Client: The target is a DUF1450 domain-containing protein from Thermococcus: MEAKVCKFCAGERLDEVVNVLREAGYEVSVEGCIGLCAKYDCGRINVIAGEAEISASGMEELITHLKAMGVGR

The starting antibody Fv is: VH: QVQLVQSGAEVKKPGASVKVSCKASGYTFTNDFIHWVRQAPGQGLEWMGWILPEYGFTNYAQKVQGRVTMTADTSTSTAYMDLRSLRSDDTAVYYCARLVYSSEDHVWGQGTTVTVSS VL: DIVMTQTPLSLSVTPGQPASISCKSSQSLLDSYGNDLLYWYLQKPGQPPQLLIYEASNLASGVPDRFSGSGSGTDFTLKISRVEAEDVGIYYCMQMRSTPKTFGQGTKVEIK

Consultant: All structures and binding effects here are computed rather than measured.

Client: Assume H:F33H is introduced. Is binding predicted to drop?

Consultant: Yes, it's predicted to drop. H:Phe33, in CDR-H1, rests against the target's helical Val20 and Glu23 (H: and L: mark the heavy and light chains, numbered sequentially; target residues have no prefix). Histidine gives no reliable bound structure, perhaps because it is smaller and more polar.

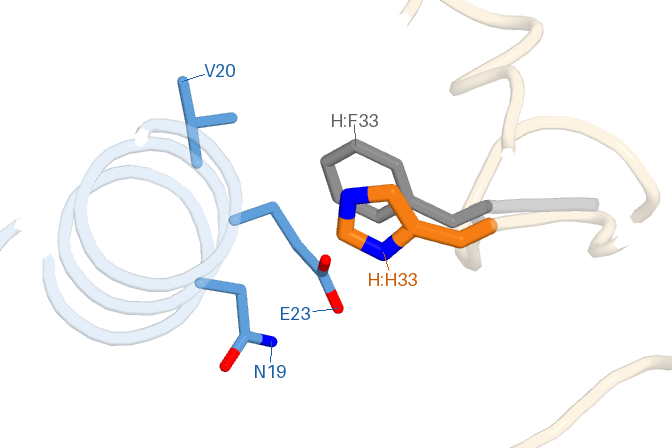
H:F33H overlaid on the earlier pose near Asn19, Val20 and Glu23, with the old side chain gray, the new orange and target residues blue. These views use one predicted model apiece and draw its polar contacts as dashes; a bond that most other predictions lack is treated as absent in the text.

Client: What's the binding outcome of L:S32F?

Consultant: A predicted reduction. L:Ser32, in CDR-L1, hydrogen-bonds to the backbone of Val28 in a target strand. Phenylalanine's side chain cannot make that bond, which may explain why this mutant's placement is uncertain.

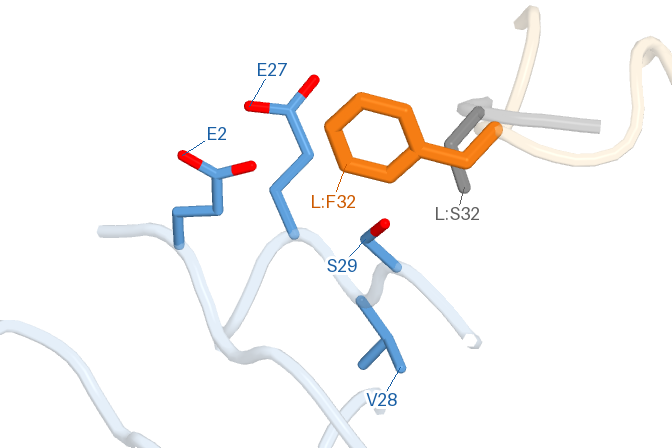
L:S32F with Glu27, Val28 and Ser29.

Client: Does H:F57L impair binding?

Consultant: Yes, predicted binding is impaired. H:Phe57, in CDR-H2, lies against Ile63, Lys67 and Val71. Leucine is also hydrophobic but yields no convincing complex, suggesting this patch needs the broad ring.

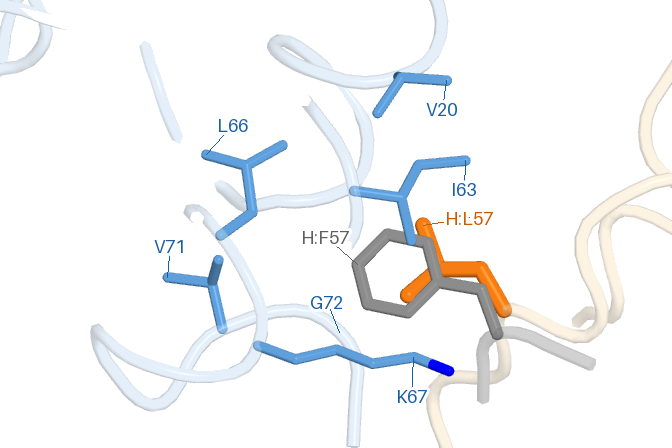
H:F57L with Ile63, Lys67 and Val71.

Client: What would you expect L:D31W to do to binding strength?

Consultant: Probably weaken it. L:Asp31, in CDR-L1, forms a salt bridge with Arg22. Tryptophan replaces the complementary charge with bulk, and no dependable pose emerges.

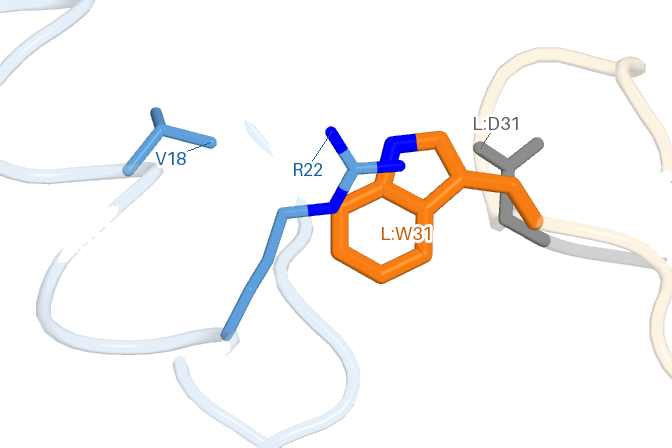
L:D31W overlaid on the earlier pose near Val18 and Arg22.

Client: Suppose we introduce H:F33N+L:L37D. Is binding predicted to drop?

Consultant: Yes, it is. The ring against Val20 and Glu23 disappears, while L:Leu37, which only grazes Arg22, becomes charged. The mutant cannot be placed reliably, and the blame cannot be divided between the swaps.

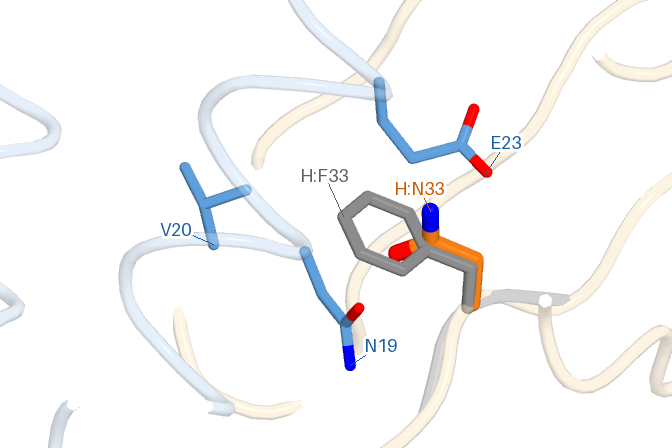
H:F33N overlaid on the earlier pose near Asn19, Val20 and Glu23.

Client: What's the outcome of L:K101R?

Consultant: A reduction in predicted binding. L:Lys101, in CDR-L3, forms a salt bridge with Glu23. Arginine keeps the charge yet leaves the pose uncertain, so charge alone seems insufficient.

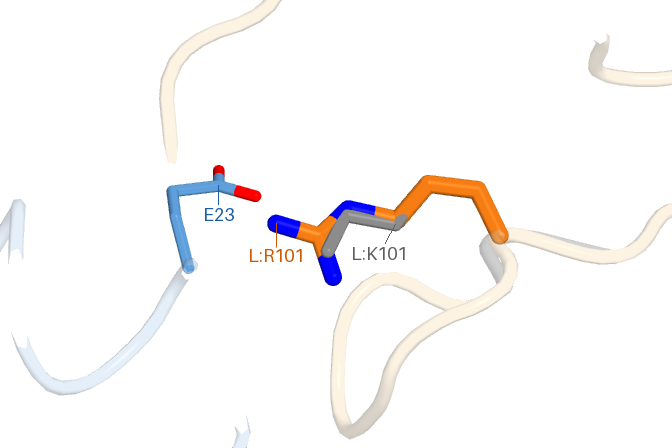
L:K101R overlaid on the earlier pose near Glu23.

Client: Does H:G56D impair binding?

Consultant: No, it improves predicted binding, and this mutant replaces the start as the working design. H:Gly56, in CDR-H2, has no stable target contact. Aspartate just brushes Lys67, and H:Thr58 gains a backbone-to-backbone hydrogen bond with Arg73. Charge attraction or a steadier loop might account for the gain.

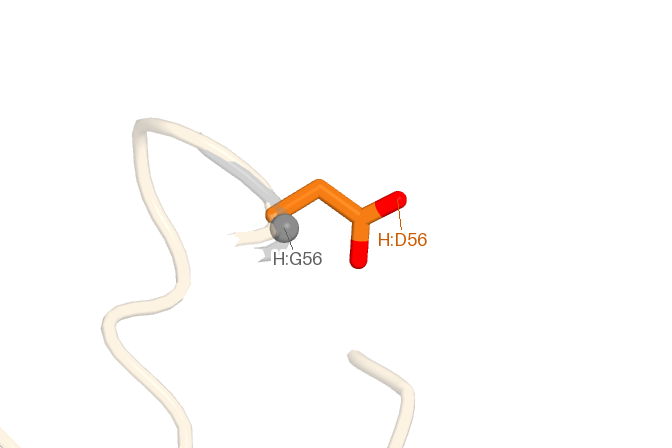
H:G56D, with no target residue close enough to draw.

Client: What would you expect H:T30A to do, if anything?

Consultant: Probably nothing; predicted binding is about level. Neither threonine nor alanine consistently reaches the target from this CDR-H1 position. The working design keeps threonine.

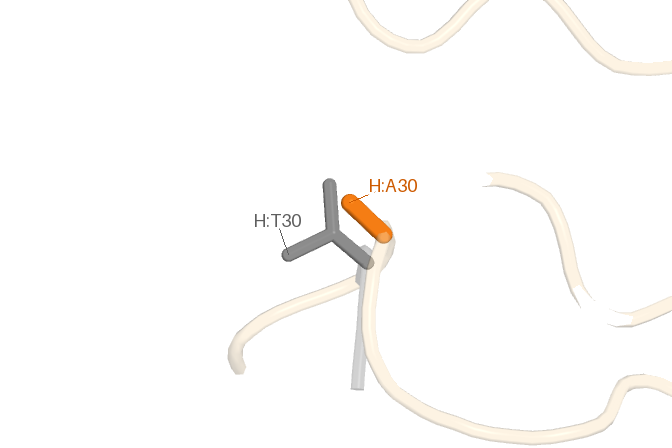
H:T30A, with no target residue near enough to show.

Client: Assume L:D31K goes in. Is binding predicted to drop?

Consultant: Yes, it's predicted to fall. The salt bridge gives way to a positive charge beside the positive Arg22. H:Tyr60 and H:Gln65 gain hydrogen bonds to the Arg73 backbone, but these apparently cannot make up for the lost charge pairing.

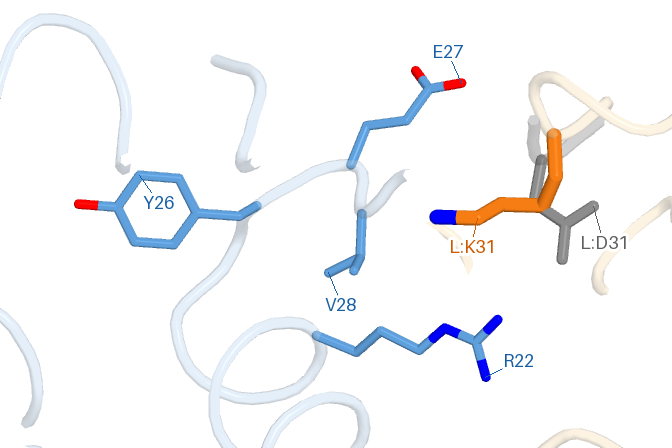
L:D31K with Arg22, Glu27 and Val28.

Client: What's the binding outcome of H:F33I?

Consultant: A large predicted reduction. In the working design, H:Phe33 covers Asn19, Val20 and Glu23; with isoleucine, no trustworthy complex emerges. Alongside the histidine and asparagine mutants, this suggests the helix favors a side chain that is both flat and nonpolar.

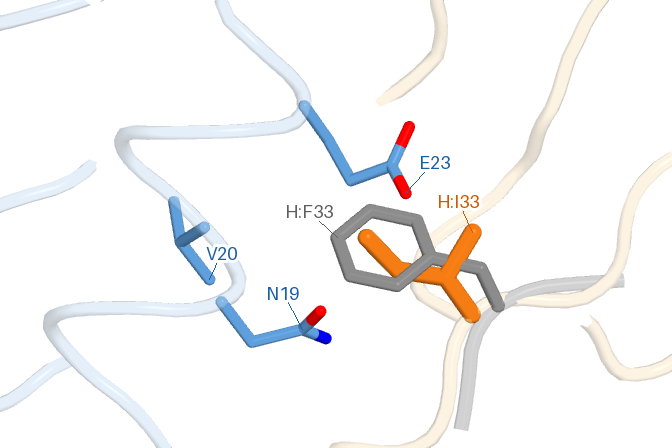
H:F33I with Asn19, Val20 and Glu23.

Client: Does L:R97L+L:K101P impair binding?

Consultant: Yes, modelled binding is impaired. In CDR-L3, L:Arg97 packs against and charge-pairs with Glu27, while L:Lys101 pairs with Glu23. Neither replacement holds a target contact. H:His35 gains a hydrogen bond to Glu23, but losing the salt bridges probably outweighs it. Neither swap's share is isolated.

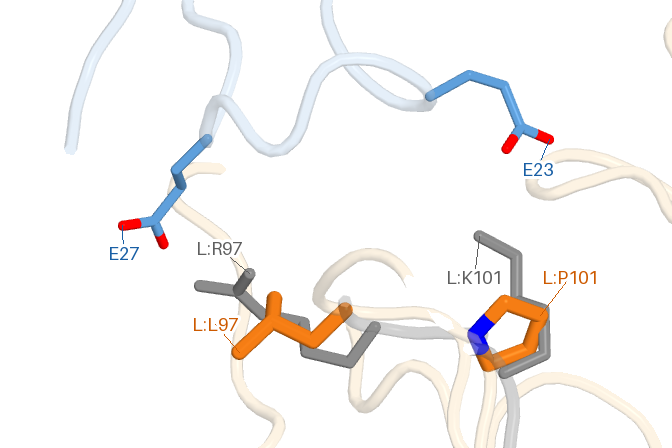
L:R97L+L:K101P with Glu23 and Glu27.

Client: What would you expect from L:K101R now that H:Asp56 is present?

Consultant: Probably weaker binding again. Here arginine keeps the salt bridge with Glu23, while H:Gln65 loses its packing against Arg73. The local contacts don't explain the preference for lysine.

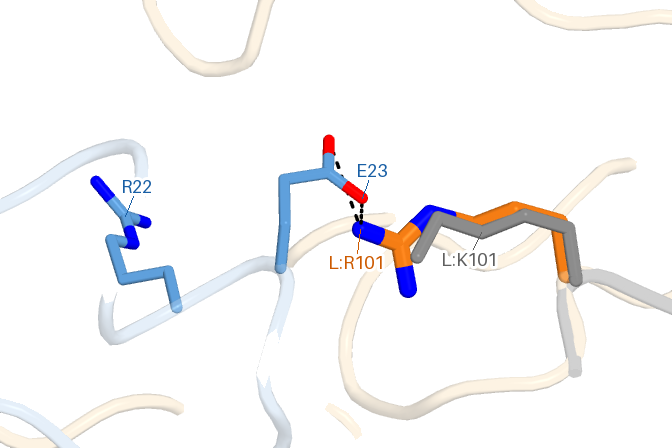
L:K101R with Arg22 and Glu23.

Client: Suppose H:Y101E+L:R97N is introduced. Is binding predicted to drop?

Consultant: Yes, it's predicted to drop sharply. H:Tyr101, in CDR-H3, lies against Arg22 and Glu23 and hydrogen-bonds to the latter; L:Arg97 pairs with Glu27. The mutant has no credible pose. Losing the ring, removing a positive charge and putting an acid near Glu23 could all contribute.

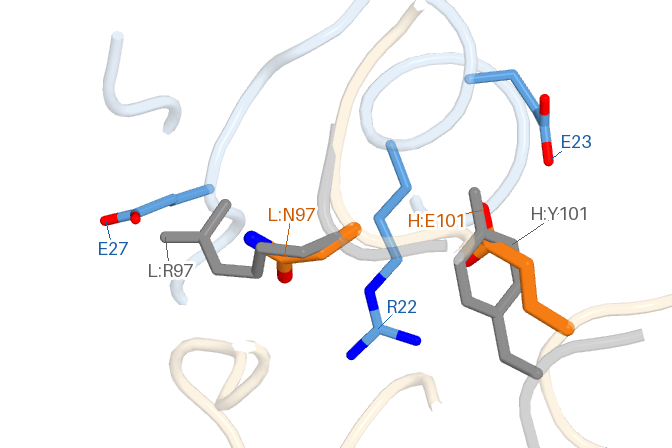
H:Y101E+L:R97N with Arg22, Glu23 and Glu27.

Client: What's the outcome of H:F57Q+L:D31Y?

Consultant: A large reduction in predicted binding, with the placement unresolved. The swaps remove both the ring against Ile63, Lys67 and Val71 and the acid paired with Arg22. Each position is sensitive to other single swaps, so both plausibly matter here.

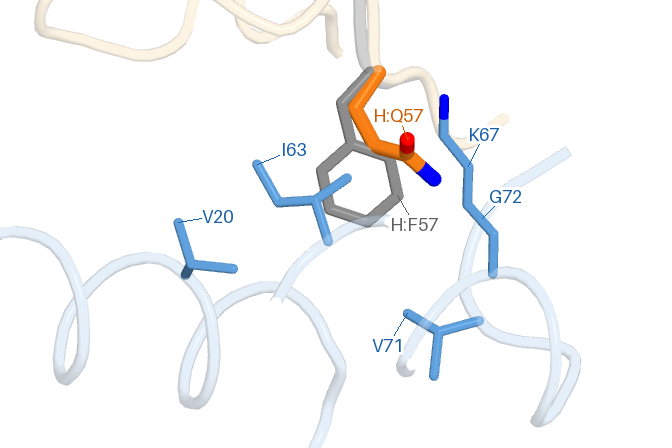
H:F57Q overlaid on the earlier pose near Ile63, Lys67 and Val71.

Client: Does L:T99L impair binding?

Consultant: No, it improves predicted binding and joins the working design. L:Thr99, in CDR-L3, hydrogen-bonds to the Glu23 backbone; leucine instead lightly touches Glu23, Ala24 and Gly25, where the helix ends. H:His35 gains a hydrogen bond to Glu23, while H:Thr58, H:Tyr60 and H:Gln65 lose their contacts with Arg73. The binder may settle differently against the helix, though these mixed changes don't clearly explain the gain.

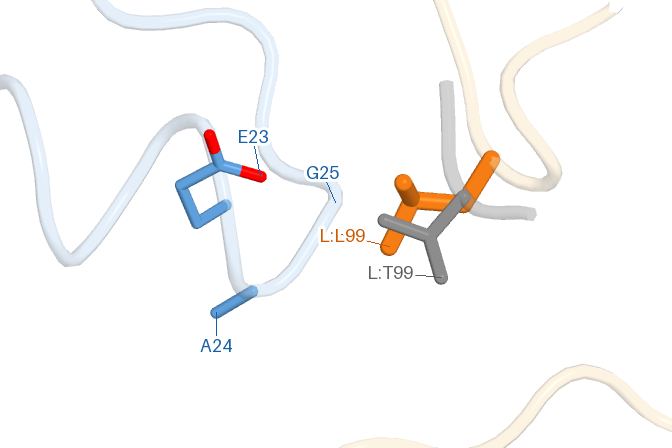
L:T99L with Glu23, Ala24 and Gly25.

Client: What would you expect L:S32N+L:Y33F to do to binding strength?

Consultant: Probably strengthen it, so the working design takes both CDR-L1 swaps. L:Asn32 preserves serine's hydrogen bond to the Val28 backbone and adds packing against Glu27. Where L:Tyr33 rests on Val30, L:Phe33 reaches Val18, Arg22, Val28 and Val30. Shedding the hydroxyl may let the ring nestle among the valines.

Elsewhere, H:Phe33 loses contact with Asn19, and H:Glu54 no longer sits near the like-charged Glu16. Neither swap can take sole credit.

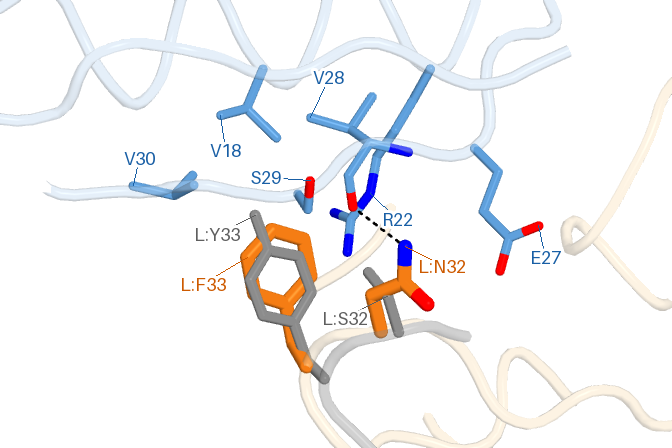
L:S32N+L:Y33F with Val18, Arg22, Glu27, Val28 and Val30.

Client: Which design is best overall?

Consultant: The one carrying H:G56D+L:T99L+L:S32N+L:Y33F. It is predicted to bind far better than the start, with a confidently modelled interface: VH: QVQLVQSGAEVKKPGASVKVSCKASGYTFTNDFIHWVRQAPGQGLEWMGWILPEYDFTNYAQKVQGRVTMTADTSTSTAYMDLRSLRSDDTAVYYCARLVYSSEDHVWGQGTTVTVSS VL: DIVMTQTPLSLSVTPGQPASISCKSSQSLLDNFGNDLLYWYLQKPGQPPQLLIYEASNLASGVPDRFSGSGSGTDFTLKISRVEAEDVGIYYCMQMRSLPKTFGQGTKVEIK

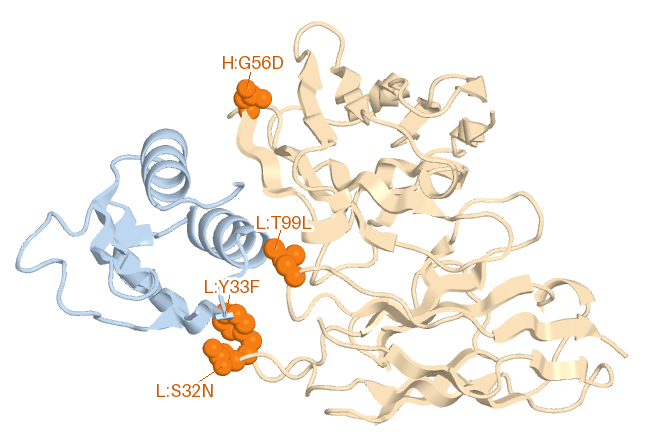
The whole final complex, with the target pale blue, the binder pale orange and side chains differing from the start as orange spheres.

Client: What does this target want from a binder?

Consultant: The predictions favor aromatic rings against its helices: H:Phe33 on Val20 and Glu23, H:Tyr101 on Arg22 and Glu23, and H:Phe57 on Ile63, Lys67 and the adjoining loop's Val71. H:Trp50 and H:Tyr55 also lie against the helices, though no swap tests them.

They also favor complementary charges: L:Asp31 for Arg22, L:Arg97 for Glu27 and L:Lys101 for Glu23, which also hydrogen-bonds to H:His35. Along the strand, the preferred combination is a compact hydrogen-bonding residue, L:Asn32, beside a nonpolar ring, L:Phe33. At the edges, H:Asp56 near Lys67 and L:Leu99 on Gly25 are favored.

They argue against replacing the heavy chain's contacting phenylalanines with polar or aliphatic residues, removing or reversing the paired charges, and putting a bulky ring at L:32. Even the conservative swap of L:Lys101 to arginine is predicted to weaken binding.